Sequential mutations in a nanobody against the FAD assembly factor SdhE

The target was the FAD assembly factor SdhE from Alphaproteobacteria, in a construct that may be one domain of the protein. Residues are numbered sequentially along each chain.

Target sequence: MADPQAGQRKRLLFQSTRRGTKESDLILGGFAQAHLAGMDSGQLGRYSALLEQNDPDLLGWVIGTRTPPADHDNDVLALLIEFKNSLS

Starting nanobody sequence, the first reference: QVQLVESGGGSVQAGGSLRLSCAASGSTSSIVYMGWFRQAPGKEREGVAALFKIGGITYYADSVKGRFTVSLDNAKNTVYLQMNSLKPEDTALYYCAADVGFTPSPLSPENYDYWGQGTQVTVSA

Every structure and every effect on binding described here was computed, the effects coming from a structure prediction model's own assessment of the interface, and nothing was measured.

Trial 1 tested G55L in CDR2 of the nanobody. The mutation was expected to hurt binding badly, and the starting design stayed the reference. In that design G55 made only slight contact with L26 and L87 of the target. With L55 the model gave no reliable placement of the binder, so no new contacts can be described. Glycine has no side chain, and a likely reason for the loss is that leucine put bulk where the interface had little room for it.

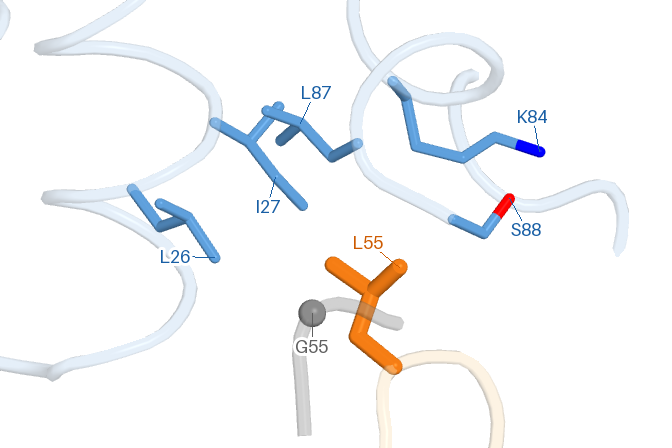
Close-up of G55L in trial 1, with the old side chain in gray, the new one in orange and target residues L26, I27, K84, L87 and S88 in blue. Dashes in these pictures mark polar contacts in a single prediction; a bond that most other predictions lack is treated as absent in the text.

Trial 2 tested I57L, also in CDR2. This mutation was expected to help, and L57 was carried into the new reference. I57 had packed against K22, E23 and L26 on a target helix, and L57 packed against the same three residues. The differences lay nearby: binder F52 gained a contact with L26, and binder F102 gained one with I63. Isoleucine and leucine are equally greasy and equal in size, so the gain may reflect the different shape of the side chain, which let its neighbors settle a little differently.

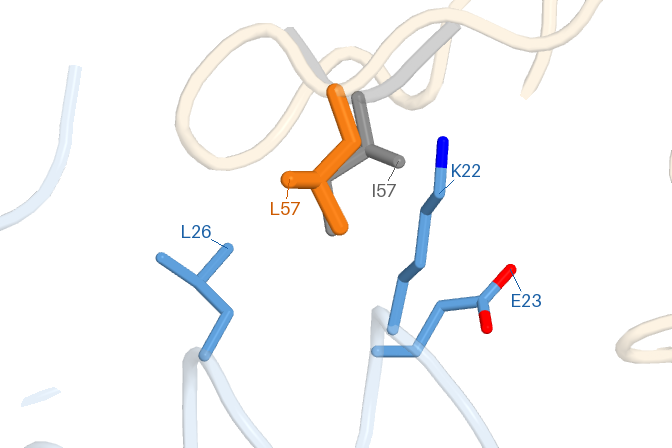
Close-up of I57L in trial 2, with target residues K22, E23 and L26 drawn.

Trial 3 returned to G55L, now alongside L57. Again the mutation was predicted to be strongly harmful, and the reference did not change. In the reference, the backbone of G55 hydrogen-bonded to the backbone of target S88. This time L55 was placed with confidence and packed against L26, I27 and L87. Other contacts went missing, however: F52 no longer packed against L26 or I27, and I54 no longer packed against I63. The leucine appears to have taken up space that F52 and I54 had been using, so its own contacts came at their expense.

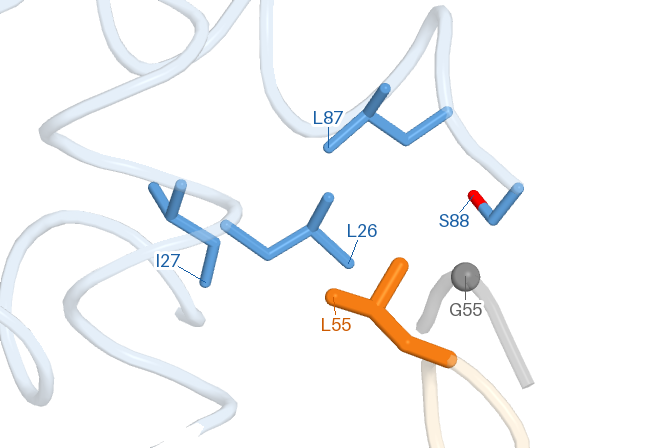
Close-up of G55L in trial 3, with target residues L26, I27, L87 and S88 drawn.

Trial 4 tested I54Q in CDR2. A large loss of binding was expected, and I54 was kept. In the reference this isoleucine packed against I63, K84 and L87, a largely greasy patch of the target. The side chain of Q54 formed a hydrogen bond to the backbone of K84 and still packed against that residue, but its contacts with I63 and L87 were gone. The probable reason is polarity: a glutamine amide is a poor partner for isoleucine and leucine, and one new hydrogen bond did not make up for them in the prediction.

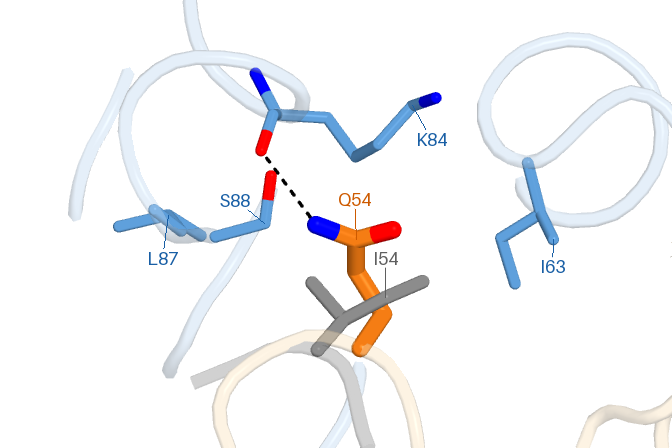
Close-up of I54Q in trial 4, with target residues I63, K84, L87 and S88 drawn.

Trial 5 tested G55Y. It was expected to hurt severely, leaving the reference as it was. The backbone hydrogen bond between G55 and S88 was again the feature at stake, and with Y55 the model no longer settled on a dependable pose. Tyrosine is larger still than leucine, so the result fits the idea that position 55 sits too close to the target for a big side chain.

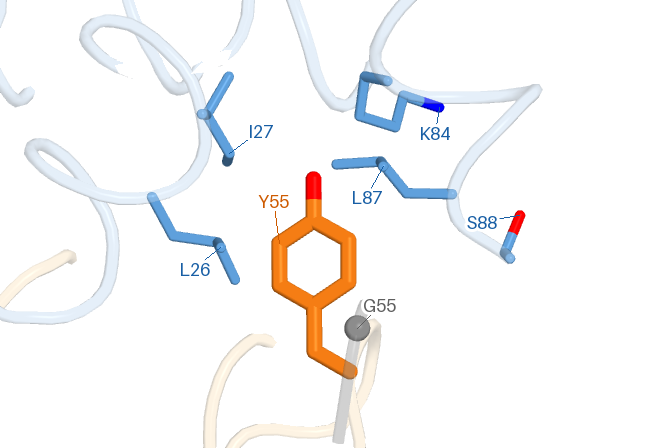
Close-up of G55Y in trial 5, with target residues L26, I27, K84, L87 and S88 drawn.

Trial 6 moved to CDR3 with G101E. The mutation was expected to help, and E101 joined L57 in the reference. G101 had only brushed against T65, in a loop of the target. E101 instead formed a salt bridge with the neighboring R66. Around it, binder V32 gained packing against I63, while F102 gained D55 and gave up I63. The simplest explanation is charge: a negative side chain was placed within reach of a positive one that the glycine had left without a partner.

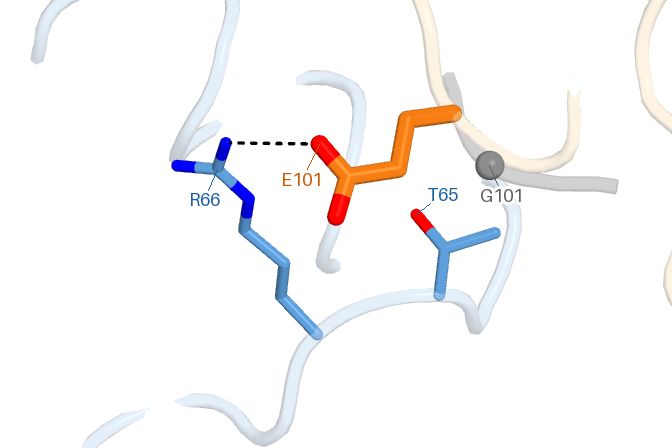
Close-up of G101E in trial 6, with target residues T65 and R66 drawn.

Trial 7 tested G55V against this updated reference. Binding was again expected to suffer heavily, and G55 was retained. The glycine now made only light contact with L26 and L87, whereas V55 packed against both. In exchange, F52 lost its packing against I63 and I54 lost its packing against L87. Valine is smaller than leucine or tyrosine, yet it still seems to have been bulky enough to disturb the two greasy side chains beside it.

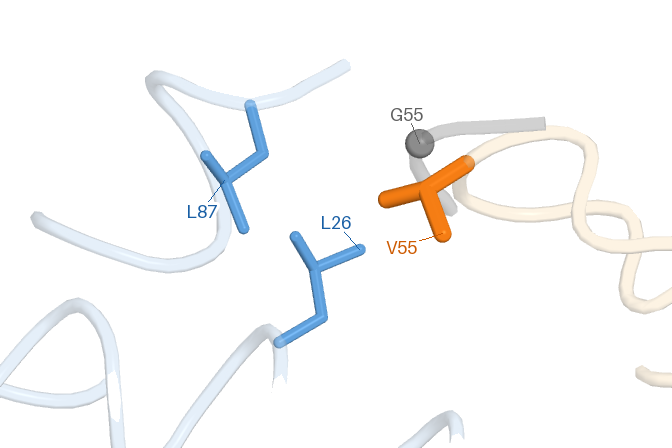
Close-up of G55V in trial 7, with target residues L26 and L87 drawn.

Trial 8 tested F102A in CDR3. The predicted effect was strongly unfavorable, and F102 stayed. In the reference the phenylalanine packed against E23, D55 and L59, which lie on two helices of the target. A102 kept none of that packing and made only faint contact with I63 and T65. Alanine is probably just too small to fill the space that the aromatic ring had occupied.

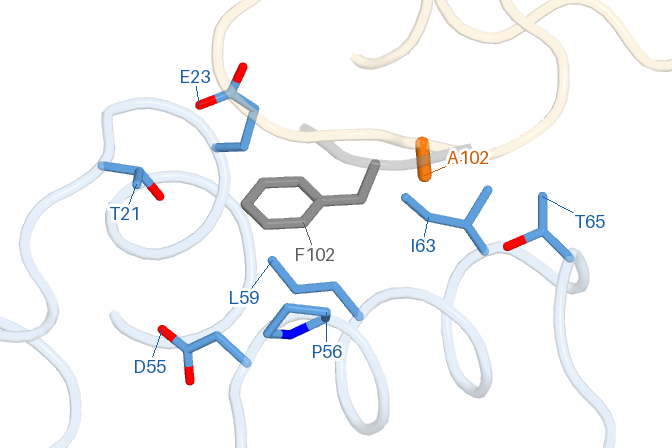
Close-up of F102A in trial 8, with target residues T21, E23, D55, P56, L59, I63 and T65 drawn.

Trial 9 tested G55A, the smallest side chain that can replace a glycine. It was expected to hurt, though less than the larger residues tried at this position, and the reference stood. A55 lightly touched L26 and no longer reached L87, and I54 also lost its packing against L87. Even one added methyl group was apparently unwelcome here, and the milder penalty is in keeping with its small size.

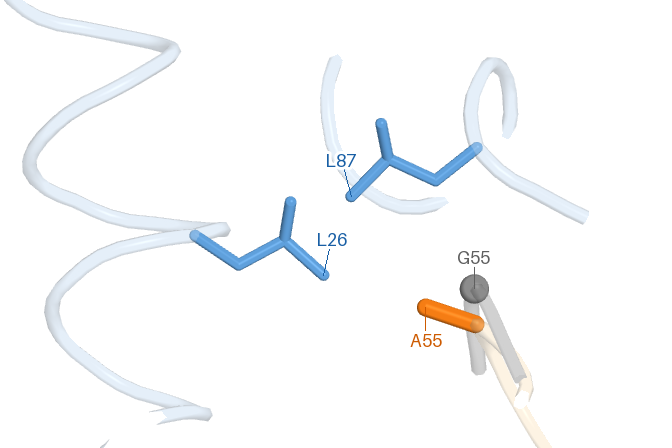
Close-up of G55A in trial 9, with target residues L26 and L87 drawn.

Trial 10 tested F102M. Weaker binding was expected, by a clear margin but not as large a one as with alanine, so F102 remained. M102 still packed against E23 and L59 and picked up I63, but it gave up D55. Nearby, F52 lost its packing against I63. Methionine is long and greasy enough to replace part of what phenylalanine did, and what it lacks is the flat aromatic ring, which may account for the remaining deficit.

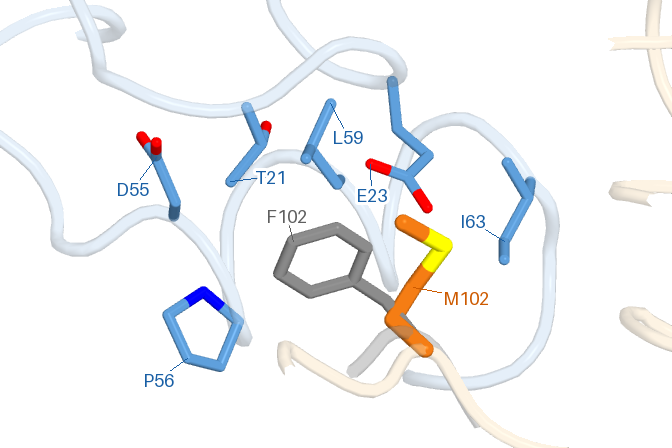
Close-up of F102M in trial 10, with target residues T21, E23, D55, P56, L59 and I63 drawn.

Trial 11 tested Y59N, near the end of CDR2. The mutation was expected to hurt, and Y59 was kept. In the reference this tyrosine packed against K22 and hydrogen-bonded to E23, so it served both neighbors on the helix at once. N59 made no more than passing contact with either. Asparagine can form hydrogen bonds, but it is shorter and has no ring, so it probably could not do both jobs from the same position.

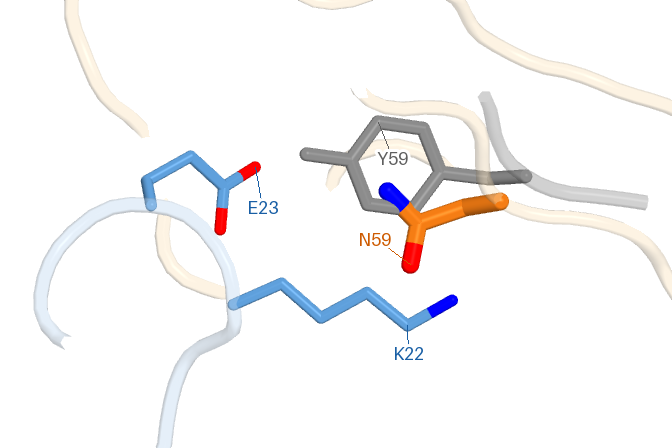
Close-up of Y59N in trial 11, with target residues K22 and E23 drawn.

Trial 12 tested Y59L at the same position. Here the expected damage was large, and the reference was unchanged. Leucine is greasy but cannot hydrogen-bond through its side chain, so the bond to E23 could not be kept. The model gave no trustworthy pose for this variant, which means its actual contacts are unknown. The loss of a polar group beside two charged residues, K22 and E23, is a reasonable explanation.

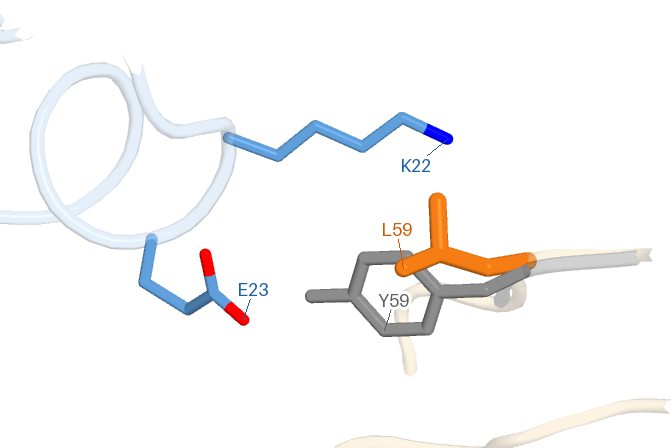
Close-up of Y59L in trial 12, the variant laid onto the earlier design's pose, with target residues K22 and E23 drawn.

Trial 13 tested Y33H in CDR1. A severe loss was expected, and Y33 stayed in place. The tyrosine both hydrogen-bonded to E23 and packed against it, making it the main CDR1 contact with that residue. With H33 the binder could not be placed with confidence. Histidine is aromatic and polar too, but smaller, so it may not have covered E23 as the tyrosine did; without a reliable pose, this remains a guess.

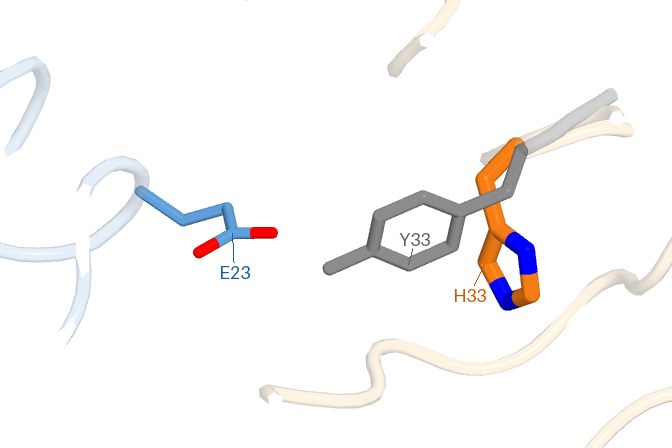
Close-up of Y33H in trial 13, the variant laid onto the earlier design's pose, with target residue E23 drawn.

Trial 14 tested Y33G. This too was expected to be very damaging, and the reference held. Glycine removes the side chain altogether, and with it both the hydrogen bond to E23 and the packing against it. Once more no pose could be relied upon. Taken with the histidine result, this suggests that the predicted interface leaned heavily on the full tyrosine side chain at position 33.

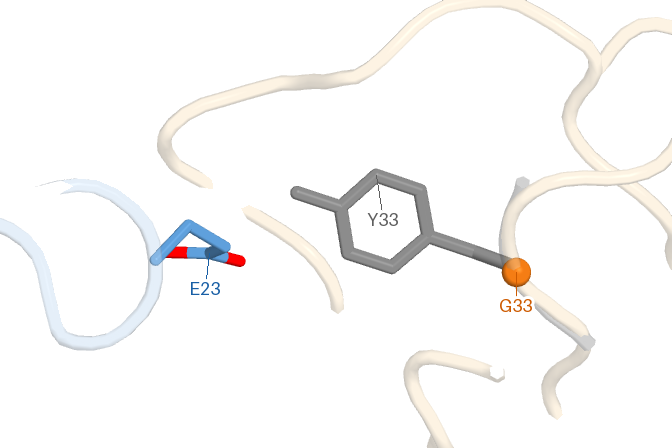
Close-up of Y33G in trial 14, the variant laid onto the earlier design's pose, with target residue E23 drawn.

Trial 15 tested I54L, a swap between two greasy residues of equal size. It was nonetheless expected to hurt binding greatly, and I54 was retained. L54 kept its packing against K84 and L87 and added I27 and S88, but lost I63. By number of neighbors the leucine looked no poorer, so the contacts alone do not explain the size of the drop. The lost contact with I63, caused by a differently branched side chain, is one possible reason.

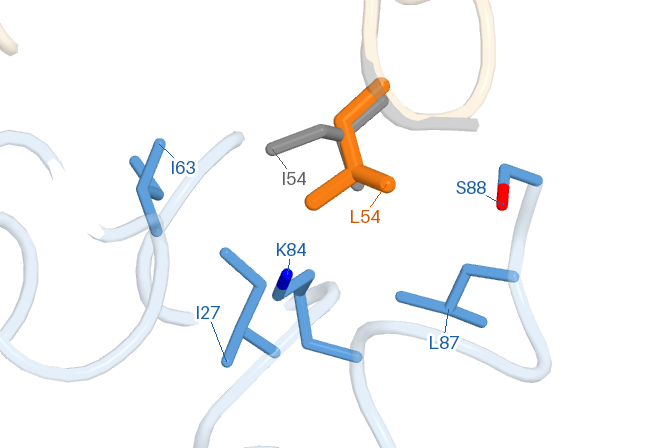
Close-up of I54L in trial 15, with target residues I27, I63, K84, L87 and S88 drawn.

Trial 16 tested P106D in CDR3. The mutation was expected to hurt, and the proline was kept. P106 had made only marginal contact with E23, and D106 had no lasting contact with the target. Elsewhere F102 gained I63 but lost D55, binder P104 gained T21, and V32 lost I63. Aspartate and E23 are both negatively charged, so repulsion between them may have contributed.

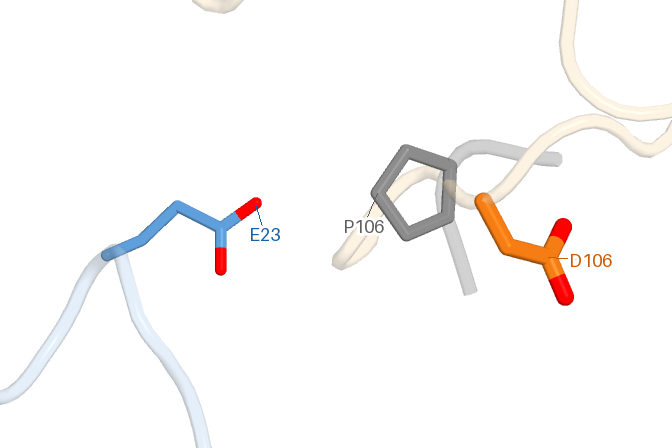
Close-up of P106D in trial 16, with target residue E23 drawn.

Trial 17 tried G55L once more, now with both L57 and E101 present. The expectation was again a large loss, and G55 was kept. L55 packed against L26, I27, L87 and S88, a fuller set of contacts than the glycine had. Yet F52 lost I27 and I63, and I54 lost K84. As in trial 3, the new side chain seems to have displaced its neighbors, and the two added mutations did not make room for it.

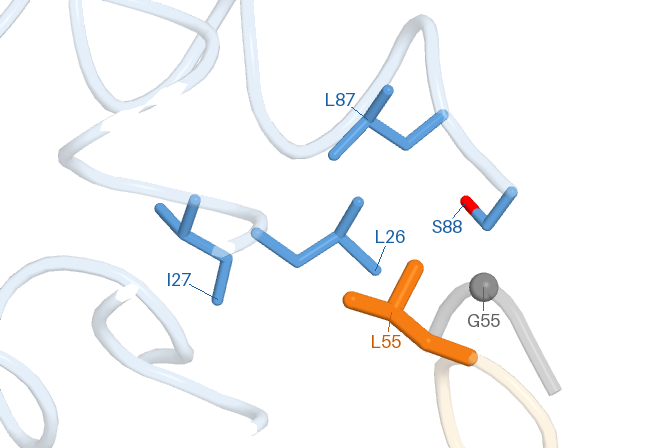
Close-up of G55L in trial 17, with target residues L26, I27, L87 and S88 drawn.

Trial 18 tested Y59K. It was expected to hurt badly, and the reference kept its tyrosine. A lysine might have been thought a fair partner for the negative E23, but no reliable pose emerged to show whether the two met. Lysine lacks the aromatic ring that packed against K22, and it brings a second positive charge close to that residue, which may explain the result.

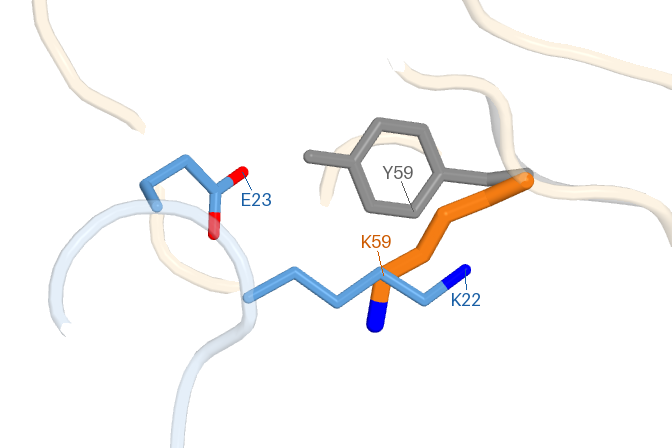
Close-up of Y59K in trial 18, the variant laid onto the earlier design's pose, with target residues K22 and E23 drawn.

The best design overall was therefore the reference set in trial 6, which carries I57L and G101E. It was expected to bind far better than the starting nanobody, and its modelled interface was a confident one.

Final nanobody sequence: QVQLVESGGGSVQAGGSLRLSCAASGSTSSIVYMGWFRQAPGKEREGVAALFKIGGLTYYADSVKGRFTVSLDNAKNTVYLQMNSLKPEDTALYYCAADVEFTPSPLSPENYDYWGQGTQVTVSA

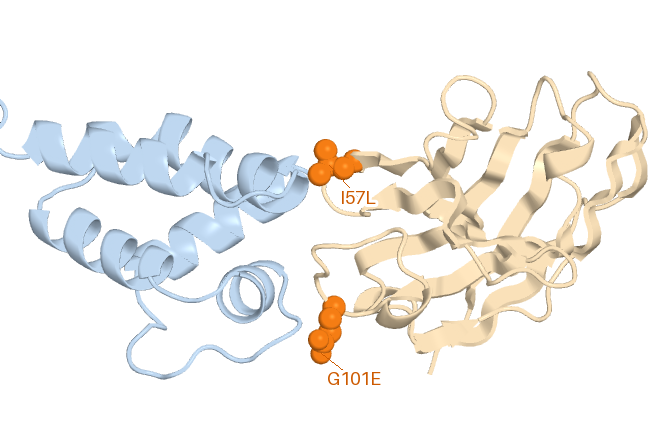
The whole final complex, with the target in pale blue, the binder in pale orange and the side chains that differ from the start shown as orange spheres.

For this face of SdhE, the predictions favor a binder that combines a greasy core with a few well-placed polar contacts. At the center, F52 and I54 packed against a patch that includes I27, I63, K84 and L87. Position 54 favored isoleucine over both polar glutamine and the closely related leucine, so greasiness alone was not enough. Position 57, facing K22, E23 and L26, modestly reversed that preference and favored leucine over isoleucine.

Around E23, the predictions favor tyrosine at both 33 and 59, where it can pack and hydrogen-bond together. None of the replacements tried there, whether small, greasy, positively charged or another aromatic, was expected to match it. Position 102 called for a large greasy side chain against E23, D55 and L59, with phenylalanine preferred to methionine and methionine to alanine. At position 101, a negative side chain could pair with R66.

What to avoid is equally clear in the predictions. Position 55 should remain glycine, since every side chain tested there was expected to hurt, the smallest one least, even when it made new contacts of its own. A negative charge at position 106, near E23, was also unfavorable, though only one such change was tried. More generally, a new contact was worth having only if the neighboring side chains kept theirs.